# Designing a nanobody against a bacterial DUF374 domain-containing protein

The target's sequence is: MKIRSPFLVKTLGFTIACFVRSWISTIFYRYMPETINYDPNQPNLKNRYIYIFWHENLLMPAYHYGNPNISVLISNHSDGEMIAQACKHLGFSLVRGSSTRGGIEAMRNMVKLSKAGGHIAITPDGPKGPRGVIQQGVIYLAAKTGLPIIPLGFAYSSVKRANSWDKFVIPNPFSKVIMVTTPEINIPPEIDKDSLQHHLDHVQNELDRATSIAESILLGKMNKVA

The starting nanobody, numbered sequentially along the chain like the target, is: QVQLQESGGGLVQPGGSLRLSCAASGSIDSIVLMGWYRQVPGKERELVATINGYDNTYFADSARGRFTISRGNAKNTVYLQMNNLKPEDTAVYYCWSFLDTDGPPDTWGQGTQVTVSS

Backbone model:
């Protein structure tokens, strides 16, 4: 259908935006830190962090943190441009590295952000996957910035998944989303070949563990004292 | 795309105060952080303070406690209130912003001179 009336186009755009915000507002999102509260929205937070989560889980952090008070730098958006455009239409903002300049420029931009007091968010299995496998860039970023890594694990009661390399998650209306953070991971400033694999395994295990904890909480198999 | 205009620099005696202003124009929706760096001749620019769109602030150790940073009602203006100024605060102060763009990740103002001298 071809819409030529400026009034109809503006009305349709507003209606779509209202529908999408209503969709997201029906989702019961709960943050349950395993130990320390790492929420970047805390007042007077002095510490800065590198938040990591699987690329499939990007929607909820982009909504929750992209609007209020944190800048999220995503290392790239290779085949995710449609998702990025959708987030922009929803009023969310994503900070991402240049798709035309490669990982070195994205790394430099993330280091610059951290030195200016920004938090960093990164999807360590992007841009190409494999899905759910940590890539080494996050380790070097942590070493170079000195910022601790905070793993974010997600569980969903009901979802749709896009037909994409990352099987991107879209939570259904009125569903629950549990987000768990596990304790910070510190990476020393000097990384050799032997220690790199150790750090990769550790970060991988913690991100997987955060996911498992979130799933257990969602299924009622684990309760947090707090 | 984003242009930054500083004002408020000048000469002040030790112990005095100055308030710097920075107004952003252009594609201001791309701004992630705004803030201030300073540069003493012959040295690299150093961070002073930053603020995001929800008034969360960050300060370098040299500024913490003496300086405050705030946003104006217009959302595109940032203020640096500098109190108890010392001679070592003498520098060119640059407004700076970090941007969400495919182009360069940040932009700078032209700078404003702050001189603390008796």
């Amino acid at each position: 259908m071809k819409i030529r009336s400026p009034f109809l186009v503006k009305t349709l755009g507003f209606t779509i935006a209202c529908f999408v915000r209503s969709w997201i507002s029906t989702i019961f999102y709960r943050y349950m830190p395993e130990t320390i509260n790492y929420d970047p929205n805390q007042p007077n937070l002095k510490n800065r962090y590198i938040y990591i989560f699987w690329h499939e889980n990007l929607l909820m952090p982009a909504y929750h943190y992209g609007n209020p008070n944190i800048s999220v730098l995503i290392s790239n958006h290779s085949d995710g441009e449609m998702i990025a455009q959708a987030c922009k239409h929803l009023g969310f903002s994503l900070v991402r590295g240049s798709s035309t300049r490669g990982g070195i420029e994205a790394m430099r931009n993330m280091v610059k952000l951290s030195k200016a007091g920004g938090h960093i968010a990164i999807t360590p299995d992007g841009p190409k996957g494999p899905r759910g496998v940590i890539q080494q860039g996050v380790i070097y970023l942590a070493a170079k910035t000195g910022l601790p890594i905070i793993p974010l694990g997600f569980a969903y009661s009901s979802v749709k998944r896009a037909n994409s390399w990352d099987k991107f998650v879209i939570p259904n209306p009125f569903s629950k989303v549990i987000m768990v953070t596990t304790p910070e991971i510190n990476i020393p400033p000097e990384i050799d070949k032997d220690s790199l694999q150790h750090h990769l395994d550790h970060v991988q295990n913690e991100l997987d563990r955060a996911t498992s904890i979130a799933e257990s909480i969602l299924l009622g198999k684990m309760n947090k004292v707090a | 795309q984003v242009q930054l205009q500083e004002s408020g620099g000048g000469l002040v005696q030790p112990g005095g105060s100055l308030r710097l202003s920075c107004a952003a124009s252009g594609s201001i929706d791309s701004i992630v952080l705004m803030g201030w760096y300073r540069q003493v001749p012959g040295k690299e620019r150093e961070l002073v303070a930053t603020i995001n769109g929800y008034d969360n602030t960050y300060f370098a150790d040299s500024a913490r406690g003496r300086f405050t940073i705030s946003r104006g009602n217009a959302k595109n203006t940032v203020y640096l209130q500098m109190n108890n100024l010392k001679p070592e605060d003498t520098a060119v102060y640059y407004c700076w912003s970090f941007l969400d763009t495919d182009g360069p990740p940040d932009t700078w103002g032209q700078g404003t001179q702050v001189t603390v001298s008796s």

All structures and effects on binding described here come from computation, not experiment.

## Mutant 1: Arg54, Arg56 and Asp99

With arginine in place of Tyr54 and Asn56, and aspartate in place of Leu99, the nanobody is a far weaker predicted binder than the starting template. In the template's CDR2, Tyr54 hydrogen-bonds to the backbone of target Asn67 and rests against target Asn67 and Pro68, while Asn56 only grazes the target. Leu99, in CDR3, has no lasting contact. The mutant cannot be placed reliably, so which of the new charges causes trouble is unclear.

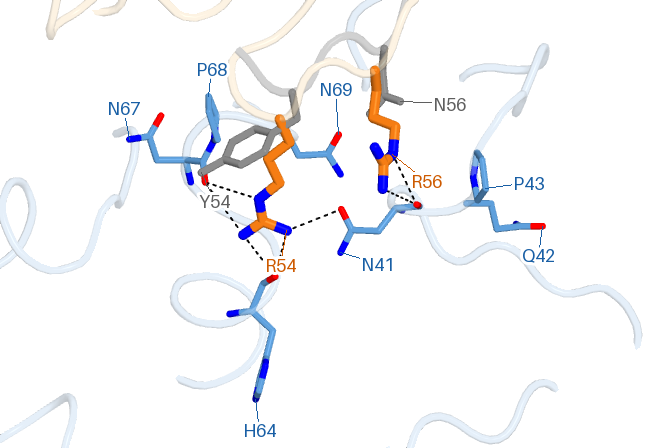
Arginine in place of Tyr54 and Asn56 near target Asn41, Asn67 and Pro68, with old side chains gray, new ones orange and target residues blue. The close-ups each come from a single predicted structure, whose polar contacts are dashed; the discussion ignores those that don't recur across predictions.

## Mutant 2: Lys58 and Ile98

Lysine in place of Tyr58, with isoleucine in place of Phe98, performs much worse than the template in the prediction. Tyr58 (CDR2) lies against target Arg48, Ala116 and Gly117, and Phe98 (CDR3) covers Asn109, Lys112 and Leu113 on a target helix. No dependable binding mode remains. Losing two broad rings could explain that, as could bringing a positive lysine near target Arg48.

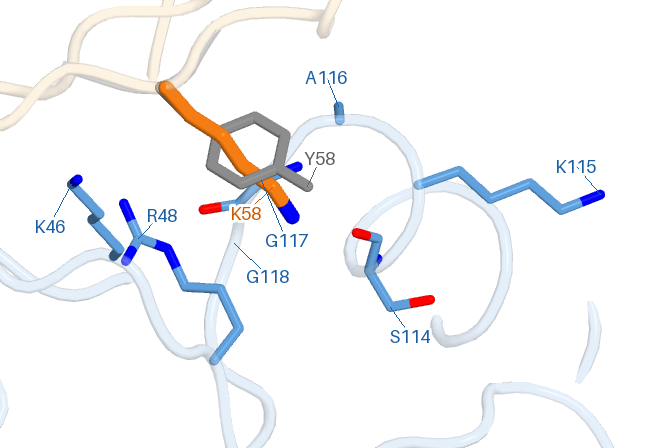
Lysine in place of Tyr58, overlaid on the template's pose near target Arg48, Ala116 and Gly117.

## Mutant 3: Ala33 and Phe58

The thing to know about alanine in place of Leu33, with phenylalanine in place of Tyr58, is that it greatly weakens the predicted interaction. Leu33, in CDR1, makes hydrophobic contact with target Leu113 and Ala116, which alanine is probably too short to maintain. Position 58 loses only a hydroxyl, but the mutant's placement is uncertain and neither change can be cleared.

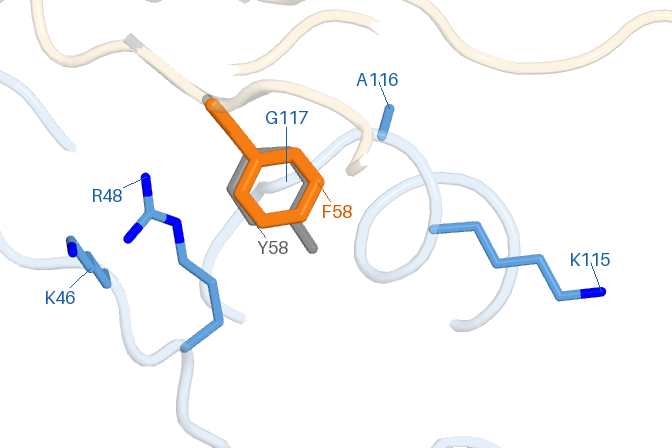
Phenylalanine in place of Tyr58, overlaid on the template's pose beside target Arg48 and Ala116.

## Mutant 4: Asp52 and Arg54

Aspartate in place of Asn52 and arginine in place of Tyr54 render the binder stickier in the prediction. Asn52 sits against target Asn69, whereas Asp52 only brushes that residue and target Pro68. Arg54 keeps the contact with Pro68 but loses the tyrosine's hydrogen bond. These sparser contacts do not explain the gain. Both mutations enter the template.

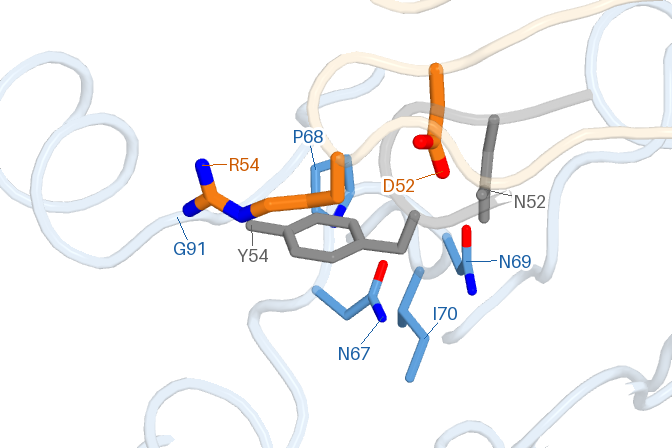
Arginine in place of Tyr54 and aspartate in place of Asn52, beside target Asn67, Pro68 and Asn69.

## Mutant 5: Tyr54, Glu58 and Asn98

With tyrosine in place of Arg54, glutamate in place of Tyr58 and asparagine in place of Phe98, predicted binding worsens sharply. Glutamate might seem a good partner for target Arg48, yet no credible pose emerges. Tyr54 is tolerated in the starting design, so the likelier problem is swapping the rings at 58 and 98 for smaller polar groups.

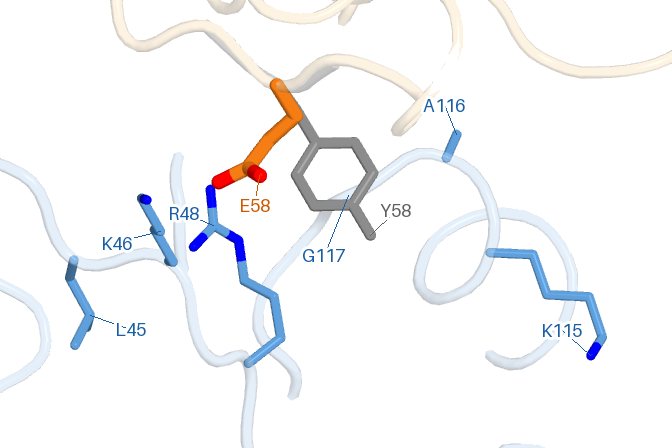
Glutamate in place of Tyr58, overlaid on the template's pose near target Lys46, Arg48 and Ala116.

## Mutant 6: Leu54 and Met98

As a variant of the template, leucine in place of Arg54 with methionine in place of Phe98 is expected to bind far more weakly. Arg54 leans on target Pro68 and Phe98 on the helix around target Leu113, but the mutant has no trustworthy placement. Flexible methionine may be a poor substitute for a flat ring, though Leu54 could also be responsible.

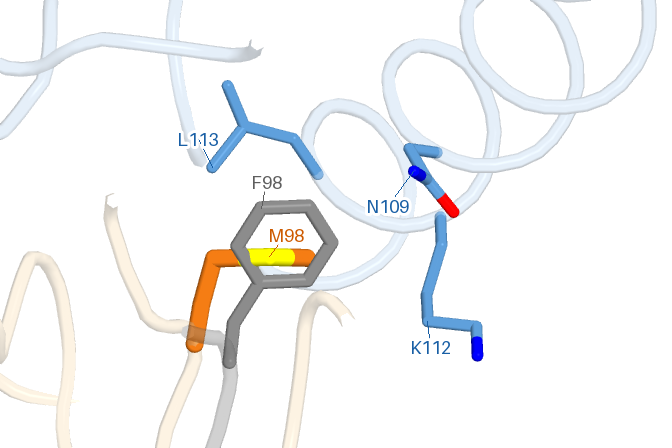
Methionine in place of Phe98, with target Asn109, Lys112 and Leu113.

## Mutant 7: Ala53 and Asn54

Set against the template, the mutant with alanine in place of Gly53 and asparagine in place of Arg54 is a stronger predicted binder. Asn54 trades the contact with target Pro68 for one with Asn67 and hydrogen-bonds to the backbone of target Gly66. Gly53 skims target Pro68, while Ala53 has no consistent contact. The new bond may help, or alanine may stiffen CDR2. Both are carried forward.

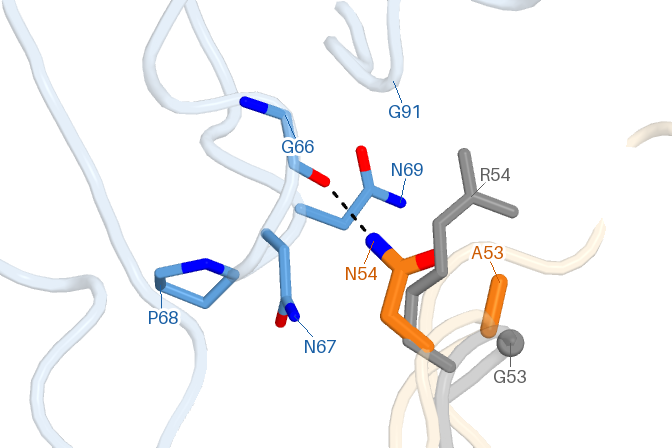
Asparagine in place of Arg54 and alanine in place of Gly53, near target Gly66, Asn67 and Pro68.

## Mutant 8: Gly29, Ser32 and Leu101

Glycine in place of Asp29, serine in place of Val32 and leucine in place of Thr101 together perform far worse than the template in the model. In CDR1, position 29 loses a faint contact with target Lys88, and position 32 comes off target Ser93. In CDR3, where Thr101 hardly reaches the target, Leu101 nestles against target Leu73, Val95, Asn109 and Met110, with a backbone hydrogen bond to Asn109.

However, the binder shifts. Asn54 gains a hydrogen bond to target Asn41, but Leu33 leaves target Leu113, Phe98 leaves target Lys112, and Asp100 loses its bond to the backbone of target Leu94. The new contacts apparently cannot pay for the old ones.

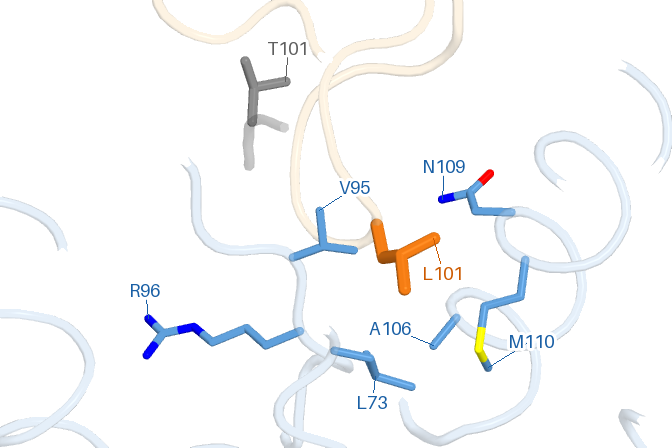
Leucine in place of Thr101 near target Leu73, Val95, Asn109 and Met110, with the old binder overlaid on the new pose.

## Mutant 9: Gly53 and Arg56

Glycine in place of Ala53, with arginine in place of Asn56, leaves the predicted interaction about where it is. Asn56 hydrogen-bonds to target Asn67 and touches Pro68, whereas the longer arginine reaches the backbone of target Pro40 and Asn41. Gly53 again skims target Pro68. This may be an even trade of polar contacts, or the two mutations may cancel. The template is unchanged.

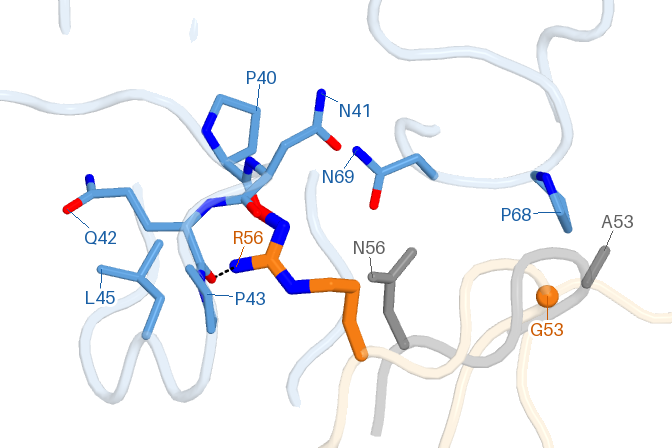
Arginine in place of Asn56 and glycine in place of Ala53, near target Pro40, Asn41 and Pro68.

## Mutant 10: Thr52, Asp54 and Leu57

Threonine in place of Asp52, aspartate in place of Asn54 and leucine in place of Thr57 make the modelled binder much less sticky. It adopts a different pose, with Thr52 and Leu57 only brushing target residues 216 to 218. Gone are the hydrogen bonds from Asn54 to target Gly66 and from the Thr57 backbone to target Arg48. Aspartate cannot donate a side-chain hydrogen bond as asparagine can, which may contribute.

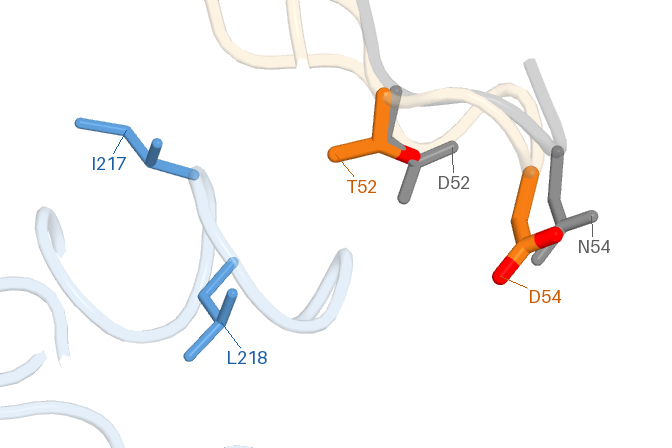
Aspartate in place of Asn54 and threonine in place of Asp52, with target Ile217 and Leu218 and the old binder overlaid on the new pose.

## Mutant 11: Glu52 and Ile98

Predicted binding with glutamate in place of Asp52 and isoleucine in place of Phe98 drops steeply, and the docking becomes unreliable. Asp52 makes only glancing contact with target Pro68 and Asn69, and glutamate preserves its charge. Suspicion therefore falls more on branched isoleucine, which may not span the target helix as the ring does.

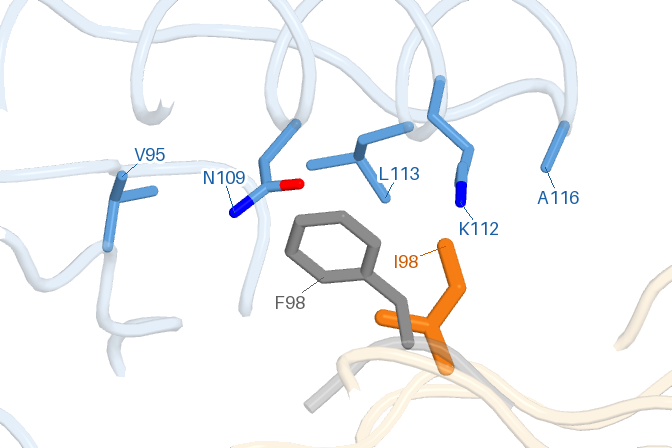
Isoleucine in place of Phe98, with target Asn109, Lys112 and Leu113.

## Mutant 12: Asn32, Glu100 and Ser106

Asparagine in place of Val32, glutamate in place of Asp100 and serine in place of Asp106 give a far weaker predicted binder, with no settled pose. In the template, Val32 touches target Ser93. In CDR3, Asp100 bonds to the backbone of target Leu94 and forms a salt bridge with target Arg96, while Asp106 forms one with target Lys112. Serine cannot keep that ion pair, and glutamate's extra length may disturb the other.

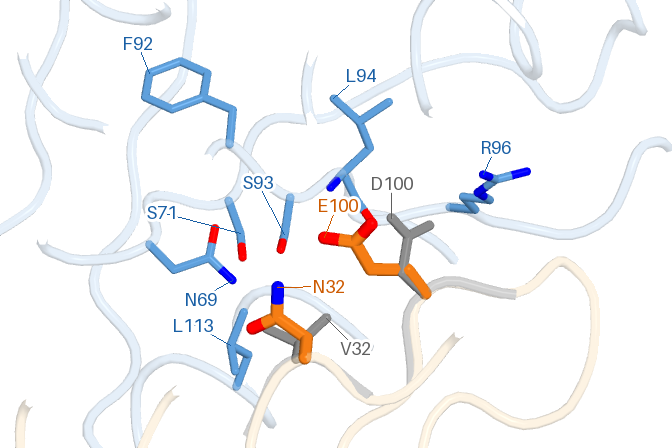
Glutamate in place of Asp100 and asparagine in place of Val32, overlaid on the template's pose near target Ser93, Leu94 and Arg96.

## Mutant 13: Met98 and Leu100

Methionine in place of Phe98, with leucine in place of Asp100, fares much worse than the template in the prediction and cannot be positioned with any certainty. The ring on the target helix is gone, and leucine's side chain can neither hydrogen-bond nor pair with target Arg96. Every replacement of Phe98 so far accompanies a large loss, although none is tested alone.

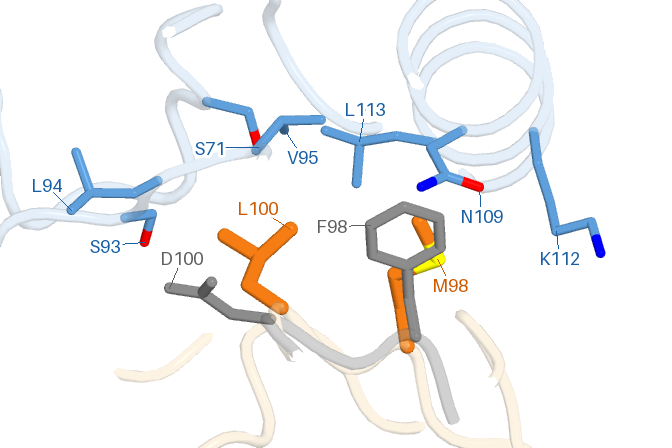
Methionine in place of Phe98 and leucine in place of Asp100, near target Leu94, Lys112 and Leu113.

## Mutant 14: Arg54, Arg56 and Tyr101

Arginine in place of both Asn54 and Asn56, with tyrosine in place of Thr101, strengthens the predicted interaction. Arg54 keeps the bond to the backbone of target Gly66, adds one to that of Tyr63, and lies along target Tyr65 and Gly66. Arg56 leaves target Asn67 and Pro68 to hydrogen-bond with Asn41 and the Tyr65 backbone, and rests on target His119. Long hydrogen-bond donors plausibly suit these backbone carbonyls around the end of a helix. Tyr101 makes no persistent contact.

The pose shifts, bringing framework Arg64 against the like-charged target Lys46. Val32 leaves target Ser93, Asp100 loses its bond to target Leu94, and Asp106 fits less snugly against target Lys112. All three mutations join the template. Mutant 1 has the same two arginines, which casts suspicion on its Asp99, although positions 52, 53 and 101 also differ.

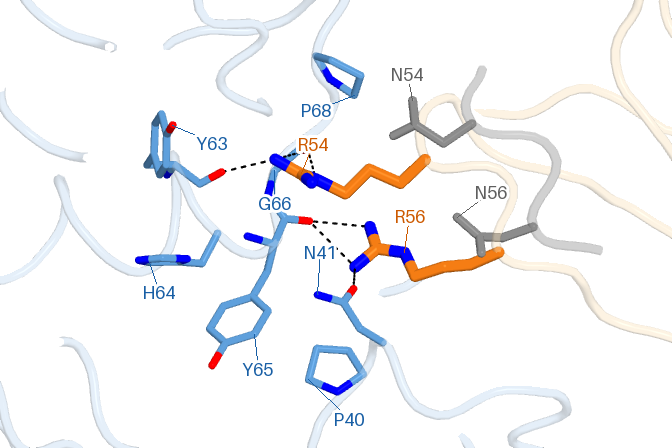
Arginine in place of Asn54 and Asn56, beside target Asn41, Tyr63, Tyr65 and Gly66.

## Mutant 15: Arg33 and Leu54

Arginine in place of Leu33 and leucine in place of Arg54 leave the binder far less sticky in the model, without a convincing pose. The first puts a charge where leucine meets target Leu113, Ala116 and Gly118. The second removes the side chain that can bond to the backbone of target Tyr63 and Gly66. Either mismatch could be enough.

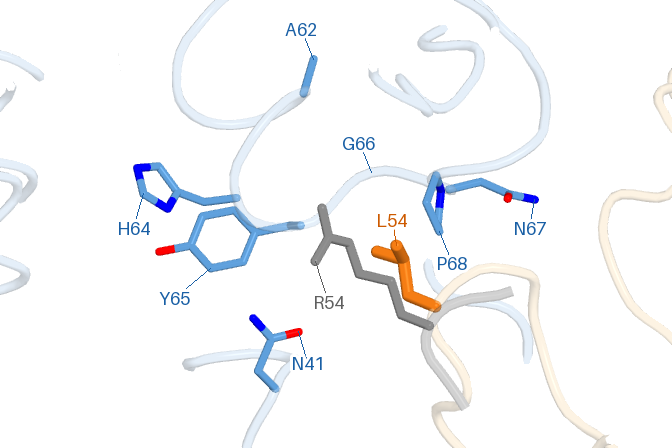
Leucine in place of Arg54, overlaid on the template's pose near target Tyr65 and Gly66.

## Mutant 16: Tyr56 and Gly105

With tyrosine in place of Arg56 and glycine in place of Pro105, computed binding worsens greatly. Tyr56 just grazes target Asn67 and Asn69, giving up arginine's hydrogen bonds. Pro105 sits against target Asn109 and Lys112, while Gly105 scarcely reaches Asn109 and may loosen CDR3. The binder shifts so that Asp106 settles against target Lys112, but Arg54 loses its bond to target Tyr63 and its fit along Tyr65 and Gly66.

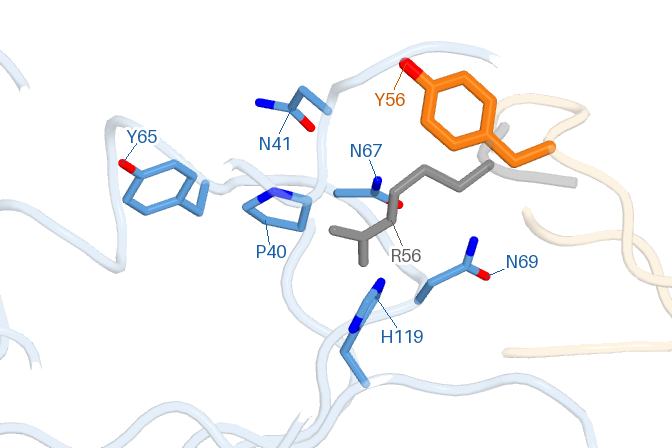
Tyrosine in place of Arg56, near target Asn41, Tyr65, Asn67 and Asn69.

## Mutant 17: Leu30 and Asn100

As a variant of the template, leucine in place of Ser30 with asparagine in place of Asp100 is predicted to bind about equally well. Position 30, in CDR1, has no steady contact either way. Asn100 gives up the salt bridge with target Arg96 but hydrogen-bonds to the backbone of target Leu94 and Val95, apparently a fair exchange. The template stays.

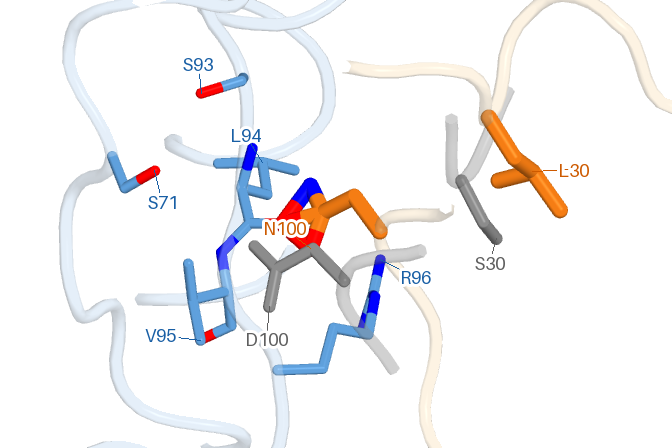
Asparagine in place of Asp100 and leucine in place of Ser30, with target Leu94, Val95 and Arg96.

## The resulting design

Mutant 14 is the best overall, with a confidently modelled interface and far better predicted binding than the start. It carries Asp52, Ala53, Arg54, Arg56 and Tyr101.

Its sequence is: QVQLQESGGGLVQPGGSLRLSCAASGSIDSIVLMGWYRQVPGKERELVATIDARDRTYFADSARGRFTISRGNAKNTVYLQMNNLKPEDTAVYYCWSFLDYDGPPDTWGQGTQVTVSS

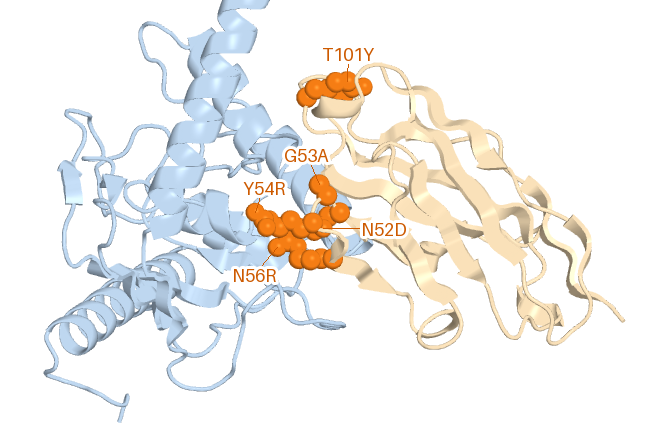
The whole final complex, with the target pale blue, the binder pale orange and side chains that differ from the start as orange spheres.

## What this target wants from a binder

The predictions favor hydrophobic and aromatic cover for the target helix from Asn109 to Ala116 and the loop after it. The binder supplies this through Leu33, Tyr58 and Phe98, supported by Leu47, Trp96 and Pro105, while Thr50 hydrogen-bonds to the backbone of target Ala116.

In CDR2, they favor hydrogen-bond donors at 54 and 56, with the best design using two arginines to reach target Asn41, Tyr63, Tyr65 and Gly66. In CDR3, they favor keeping Asp106 opposite target Lys112 and a short polar residue at 100, either aspartate or asparagine.

They argue against replacing the rings at 58 and 98, shrinking or charging Leu33, putting leucine or aspartate at 54, and gaining new contacts at the cost of the grip on the helix. Every mutant combines several mutations, so these preferences for individual positions remain inferences.